# Fitting a nanobody to the strands of an N-acetyltransferase

An exposed protein surface that mixes greasy side chains with charged ones poses a double problem: a binder must cover the first without depriving the second of hydrogen bonds. The site on this N-acetyltransferase from Candidatus Methanosuratincola is such a surface, formed mostly by strands.

Target sequence: MEVVNTGKAFTIRLSPRSSAELAYHTEMDLIFLDSTYVPKKFRGKGVGSRLVEAAISHAKENGLRVVPVCPFAAEYFKKHPEHNGMLAQ

Starting nanobody: QVQLQESGGGLVQAGGSLRLSCAASGTLFSIKIMGWYRQAPGKEREFVATITSRGSTYYADSVKGRFTISRDNAKNTVYLQMNSLKPEDTAVYYCAVFDLSGGFNAYWGQGTQVTVSS

This is the structural model for those sequences.
Amino acid sequence: MEVVNTGKAFTIRLSPRSSAELAYHTEMDLIFLDSTYVPKKFRGKGVGSRLVEAAISHAKENGLRVVPVCPFAAEYFKKHPEHNGMLAQ
Amino acid sequence: QVQLQESGGGLVQAGGSLRLSCAASGTLFSIKIMGWYRQAPGKEREFVATITSRGSTYYADSVKGRFTISRDNAKNTVYLQMNSLKPEDTAVYYCAVFDLSGGFNAYWGQGTQVTVSS
Repeated sequence: MEVVNTGKAFTIRLSPRSSAELAYHTEMDLIFLDSTYVPKKFRGKGVGSRLVEAAISHAKENGLRVVPVCPFAAEYFKKHPEHNGMLAQ
Repeated sequence: QVQLQESGGGLVQAGGSLRLSCAASGTLFSIKIMGWYRQAPGKEREFVATITSRGSTYYADSVKGRFTISRDNAKNTVYLQMNSLKPEDTAVYYCAVFDLSGGFNAYWGQGTQVTVSS
């Protein structure tokens, strides 16, 4: 599954009519992970985690720190403490 | 522990104005970022505006030029002035505080309903 960064969201096309998305915005050196949407049919398959991981990679490449606003992203960081160095502090 | 109290929501006709307020109490430390998010029925919660402790502001494209965020650091209170309201602004508006000290915590208010009738 390829993750595409539109400048406002990280997206994965799941089928011709379905996409998953992690909407974000940036403020100075911070990237805010504002909302995560995964179509019900595709939930439980690691799609949301792939979106958060793409956001983390983008943050690393661009010197950004992450604000995990949406509950999914916040929970991801709790489950993956190896990424805590990327959190806004 | 941080508690957030929102006020100012209600019913307004299109083109009207509302001002939302949110006071943070029980603050442990300097709150660096306060903001507003909203959630319309059947949609995901979306970013509206944030303001830093130094006064830098950021807005979603859909509200730029119509909404103004401000804060009173002495009172730990954030405001959202909403002008030229449209039916698509109808949503529950949530106050958010992002505490960046000692890891990351997001605190949310209970939400205040804004309904814009045509």

Numbering is sequential along each chain, not by an antibody scheme, and replacements are always in the binder. All structures and outcomes here are computed rather than measured.

## 1. Y58G/F98Y/L100A/F104Y

In the binder's CDR2, Y58 rests against target E27. In CDR3, F98 covers target F32, V67 and V69, L100 meets A88 and Q89, and F104 meets V67 and P68. Carrying these replacements, the binder is predicted to bind less well.

The pose shifts. Y98 hydrogen-bonds to the target's A88 backbone but leaves F32 and V69, Y104 moves to L87, and G58 and A100 keep little contact. The lost packing probably outweighs the new bond.

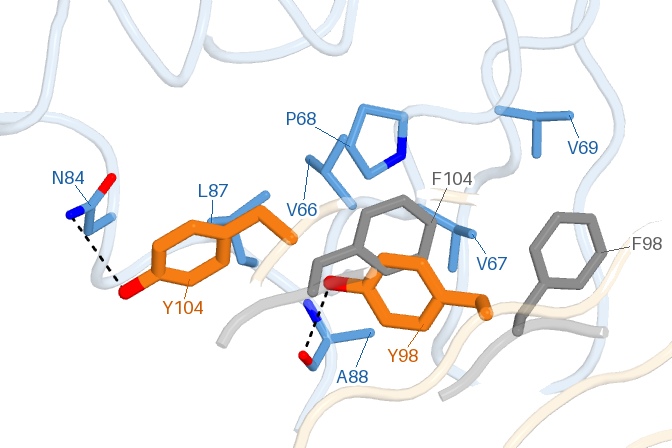
F98Y and F104Y near target V67, P68, L87 and A88, with old side chains gray, new ones orange and target residues blue. Each close-up shows one of several predicted models, with close polar atoms joined by dashes; only those that persist from model to model count as bonds in the text.

## 2. L100P/G103S/A106V

Of these CDR3 residues, only L100 has steady contacts, with target A88 and Q89. The combination is strongly unfavorable for predicted binding.

P100 keeps only Q89, S103 and V106 merely graze the target, and binder E44 loses target Y37. Replacing a glycine while adding a proline may restrict the loop's shape.

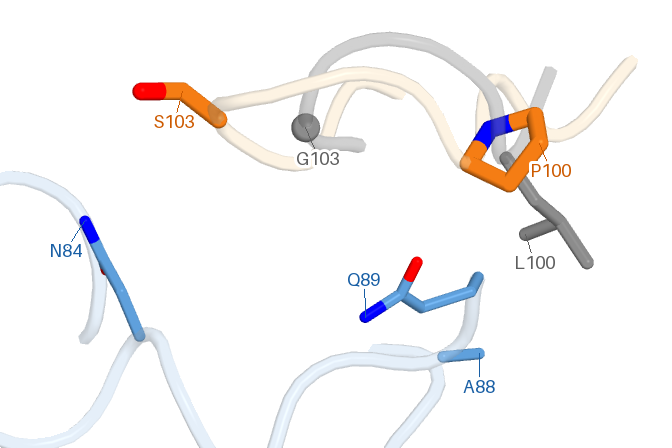
L100P and G103S near target N84, A88 and Q89.

## 3. Y58P/F98Y/L100G

The original residues contact target E27, the F32/V67/V69 patch and A88/Q89, respectively. The mutant destabilizes the modelled complex.

Again the pose shifts, and Y98 trades target F32 and V69 for P68 and A88. P58 touches target H25 and E27, but binder T50 loses its hydrogen bond to E27. The recurring shift suggests that a hydroxyl at position 98 draws the ring off its patch.

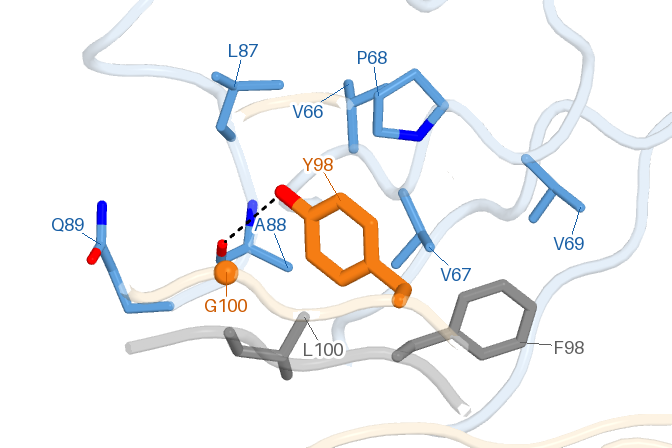
F98Y and L100G beside target V67, P68, A88 and Q89.

## 4. Y58F/F104M

Y58, against target E27, loses its hydroxyl, while F104, on target V67 and P68, becomes a flexible chain. Predicted affinity is much lower than for the best design so far.

Both keep their partners, F58 adding target H25 and M104 adding L87, although binder L100 loses Q89. These contacts do not explain so large a drop.

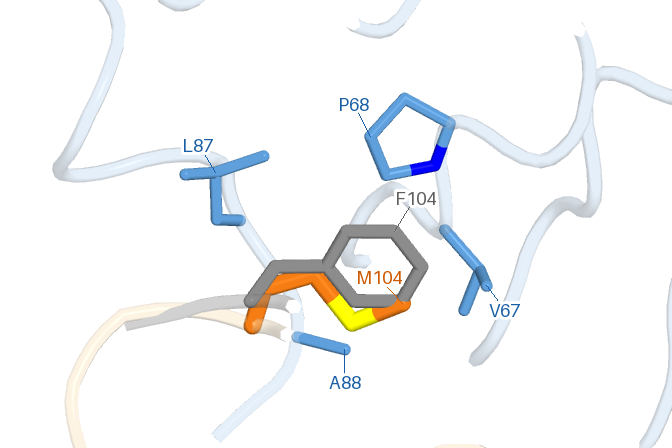
F104M beside target V67, P68, L87 and A88.

## 5. I33L/R54Y/Y58L

I33 in CDR1 lies on target F32, R54 in CDR2 has no steady partner, and Y58 meets target E27. The mutant is classed as sharply affinity-lowering in the prediction.

No reliable pose emerges, so the cause cannot be traced, though this is another loss in which Y58 is replaced.

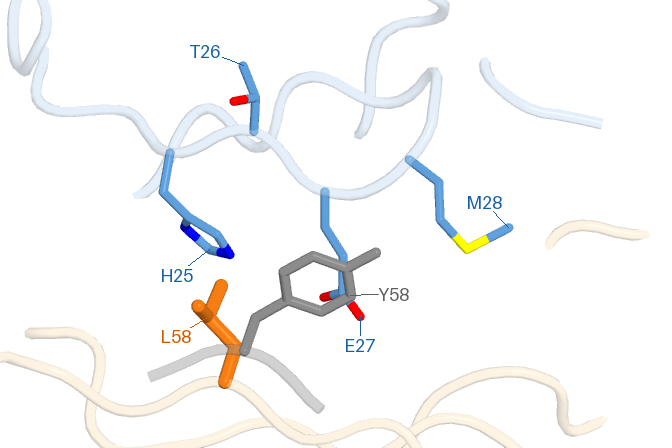
Y58L near target H25, E27 and M28.

## 6. T50Y/F104W

T50 in CDR2 hydrogen-bonds to target E27, and F104 covers target V67 and P68. The computed effect of enlarging both is very unfavorable.

The binder cannot be placed with confidence. Either bulky ring could crowd an already occupied part of the interface.

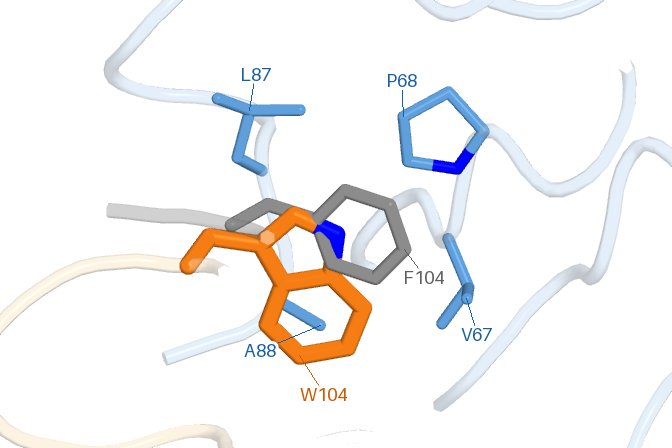
F104W near target V67, P68 and A88, with the mutant laid onto the earlier pose.

## 7. I33L/T52Y/L100P/S101G

I33 touches target F32 and L100 touches A88 and Q89, while T52 and S101 have no steady contacts. With these replacements, predicted binding improves, and the mutant becomes the best design so far.

Y52 hydrogen-bonds to target E27 and lies against E27 and M28. L33 keeps F32, P100 only brushes Q89, and G101 stays free. Tyrosine is the likeliest contributor, since its hydroxyl suits a carboxylate and its ring suits methionine, but no mutant isolates it.

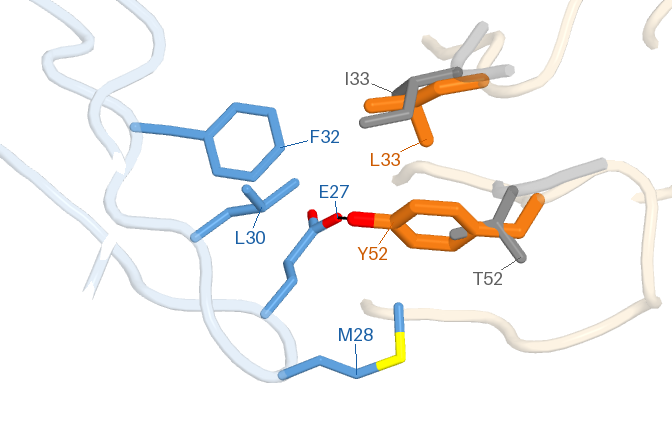
T52Y and I33L beside target E27, M28 and F32.

## 8. L28I/Y52T/S53K/G101D

Among these binder residues, only Y52 holds the target steadily, at E27 and M28. The set is highly unfavorable for predicted binding.

The pose becomes uncertain. Threonine probably cannot match tyrosine's reach, though the two added charges may also matter.

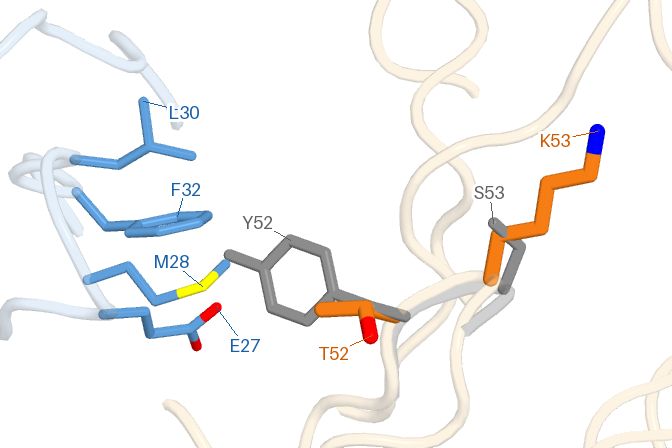
Y52T and S53K near target E27 and M28, with the mutant laid onto the earlier pose.

## 9. K32D/S56T/F104M

Binder K32 and S56 have no steady partners, and F104 now touches target V67, A88 and Q89. The mutant stabilizes the modelled complex and is carried forward.

M104 keeps V67 and A88, while D32 and T56 remain free. Binder Y58 gains a hydrogen bond to the target's M28 backbone, and F98 loses V69. The new bond may help, but the source of the gain is unclear. F104M also appeared in mutant 4, so its accompanying changes seem to matter.

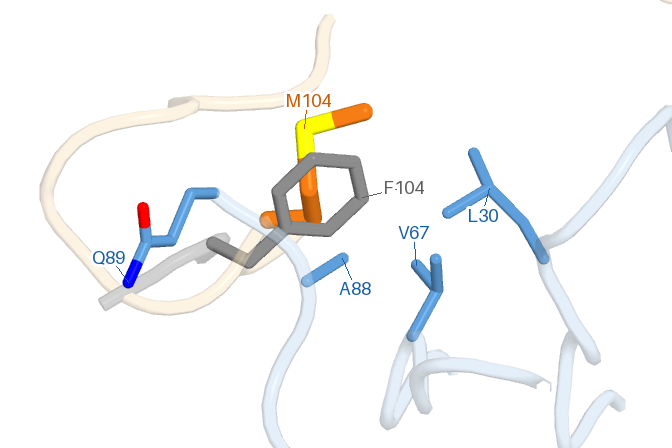
F104M beside target V67, A88 and Q89.

## 10. Y58Q/F98L

Y58 contacts target E27 and the M28 backbone, and F98 covers target F32 and V67. Expected affinity is far below that of the best design so far.

No dependable pose remains. Glutamine is polar and leucine hydrophobic, but presumably neither offers the broad face of a ring.

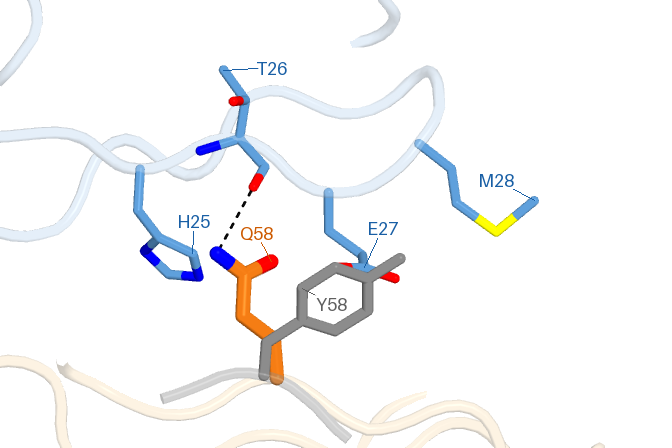
Y58Q near target E27 and M28.

## 11. L33I/T50F/Y58E/M104E

L33 touches target F32, T50 and Y58 flank target E27, and M104 meets target V67 and A88. This mutant is predicted to be strongly affinity-lowering.

Its placement is unresolved, but the chemistry suggests several costs. F50 cannot hydrogen-bond to target E27, E58 brings a like charge near it, and E104 puts a charge against a nonpolar surface.

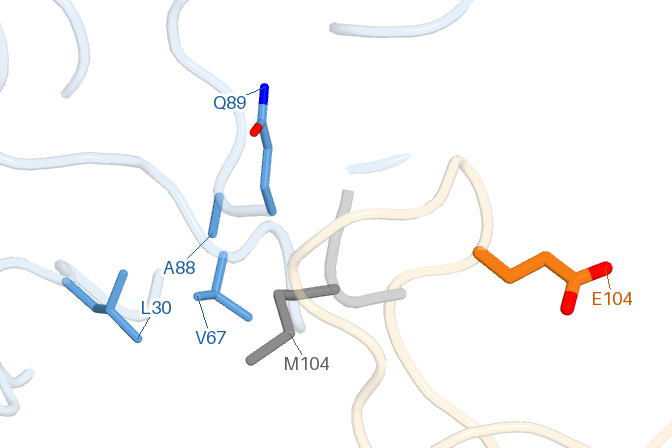
M104E near target V67 and A88, with the mutant laid onto the earlier pose.

## 12. L33F/Y58H/G103M

L33 sits on target F32, Y58 on E27 and M28, and G103 skims target V66, P68, L87 and A88. The modelled effect on binding is markedly unfavorable.

There is no trustworthy pose. Glycine's close approach may leave little room for a side chain, consistent with mutant 2, although the other replacements could be responsible.

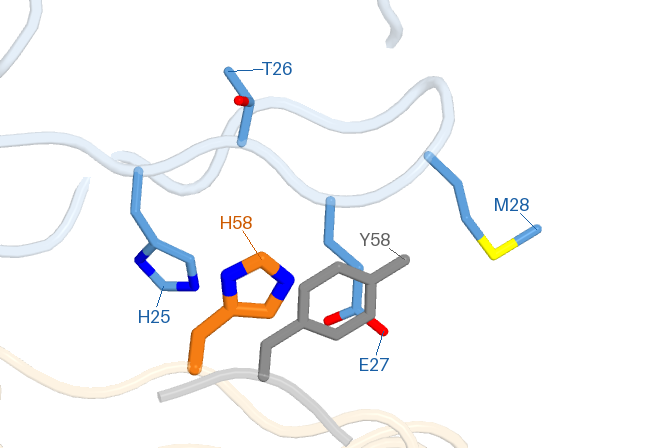
Y58H near target H25, E27 and M28.

## 13. M104F/A106V

M104 contacts target V67 and A88, while A106 has no steady partner. Carrying this pair, the binder is predicted to bind better, and it becomes the best design so far.

F104 spans target V67, P68, L87 and A88, V106 grazes P68 and V69, and binder P100 settles against Q89. Broader hydrophobic coverage plausibly explains the gain. Context matters, since A106V was also part of mutant 2.

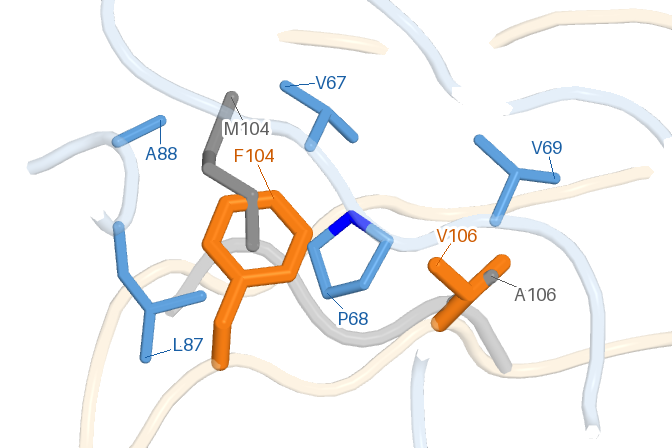
M104F and A106V beside target V67, P68, V69, L87 and A88, with the old binder laid onto the new pose.

## 14. L33I/Y52T/P100F

L33 touches target F32, Y52 holds E27 and M28, and P100 meets Q89. Together the replacements are very unfavorable for predicted binding.

I33 keeps F32, and F100 reaches target L30, V67, A88 and Q89. However, T52 has no steady contact, and binder F104 loses L87 and A88. The new ring apparently competes with F104 and fails to make up for the missing tyrosine.

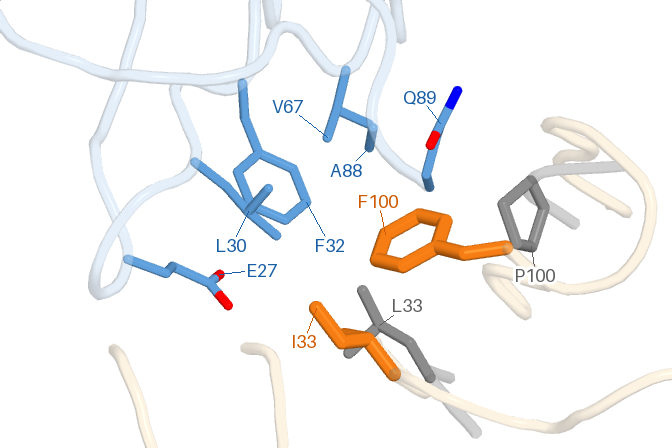
P100F and L33I near target L30, F32, V67, A88 and Q89.

## 15. L33N/F98Q

Both original residues lie on target F32, and F98 also covers V67. The pair greatly destabilizes the modelled complex.

No pose is well defined. Amides probably pay to shed water here and find few hydrogen-bond partners in return.

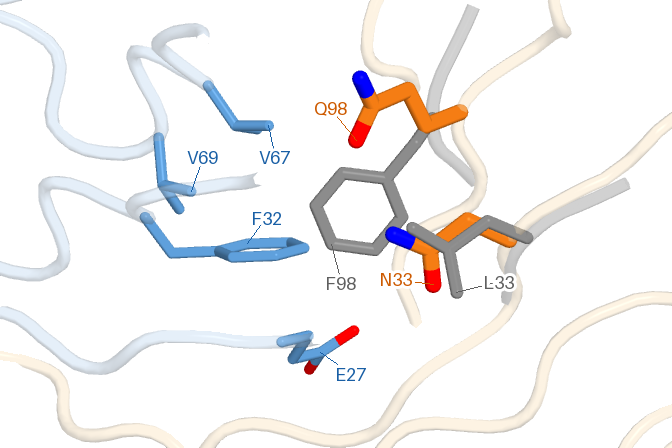
F98Q and L33N near target F32 and V67, with the mutant laid onto the earlier pose.

## 16. L33I/P100L/N105E

L33 contacts target F32, P100 contacts Q89, and N105 has no steady partner. Predicted affinity is lower than for the best design so far.

I33 only skims F32, and E105 stays free. L100 gains target A88, while binder F104 loses A88 and L87, and binder D61 loses its salt bridge to target K8. As in mutant 14, a larger residue at 100 may displace F104.

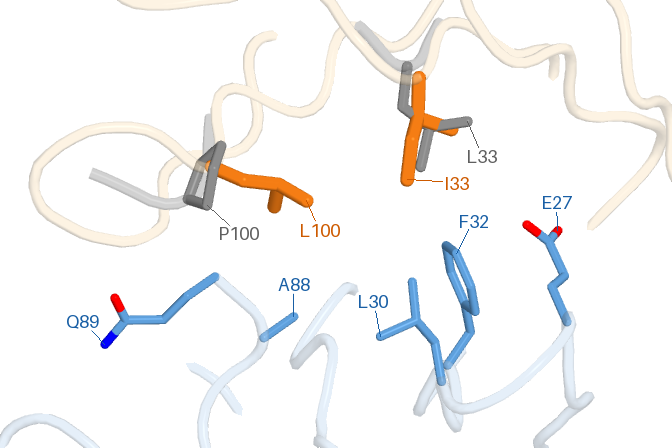
P100L and L33I near target F32, A88 and Q89.

## What this target wants from a binder

The best design overall is mutant 13, which carries K32D/I33L/T52Y/S56T/L100P/S101G/A106V. It has a confidently modelled interface and is predicted to bind far better than the start.

Final nanobody: QVQLQESGGGLVQAGGSLRLSCAASGTLFSIDLMGWYRQAPGKEREFVATIYSRGTTYYADSVKGRFTISRDNAKNTVYLQMNSLKPEDTAVYYCAVFDPGGGFNVYWGQGTQVTVSS

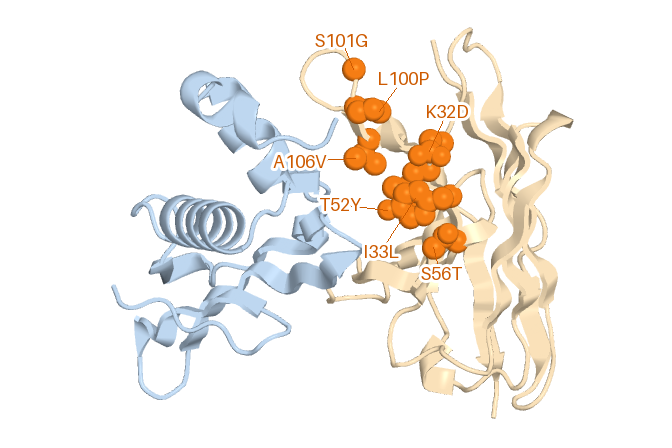
The final complex, with the target pale blue, the binder pale orange and side chains that differ from the start as orange spheres.

Because replacements always came in groups, individual preferences are inferences. Around target E27 and M28, the predictions favor hydroxyl-bearing binder residues: a small T50 and the rings of Y52 and Y58. Every mutant replacing Y58, removing Y52 or enlarging T50 fared worse.

On the target's hydrophobic surface, they favor L33 and F98 against F32, with F98 also on V67, and F104 across V67, P68, L87 and A88. Methionine can serve at 104. A compact P100 appears to leave room for that residue, and G103 seems best left without a side chain.

The binder's framework, never varied, supplies the rest: Y37 on target D34 and V69, E44 on target Y37, F47 on H25, W108 on V69, and D61 paired with K8.

The predictions disfavor polar or charged replacements on the hydrophobic surface, an acid beside target E27, and extra bulk that gains contacts at a neighbor's expense.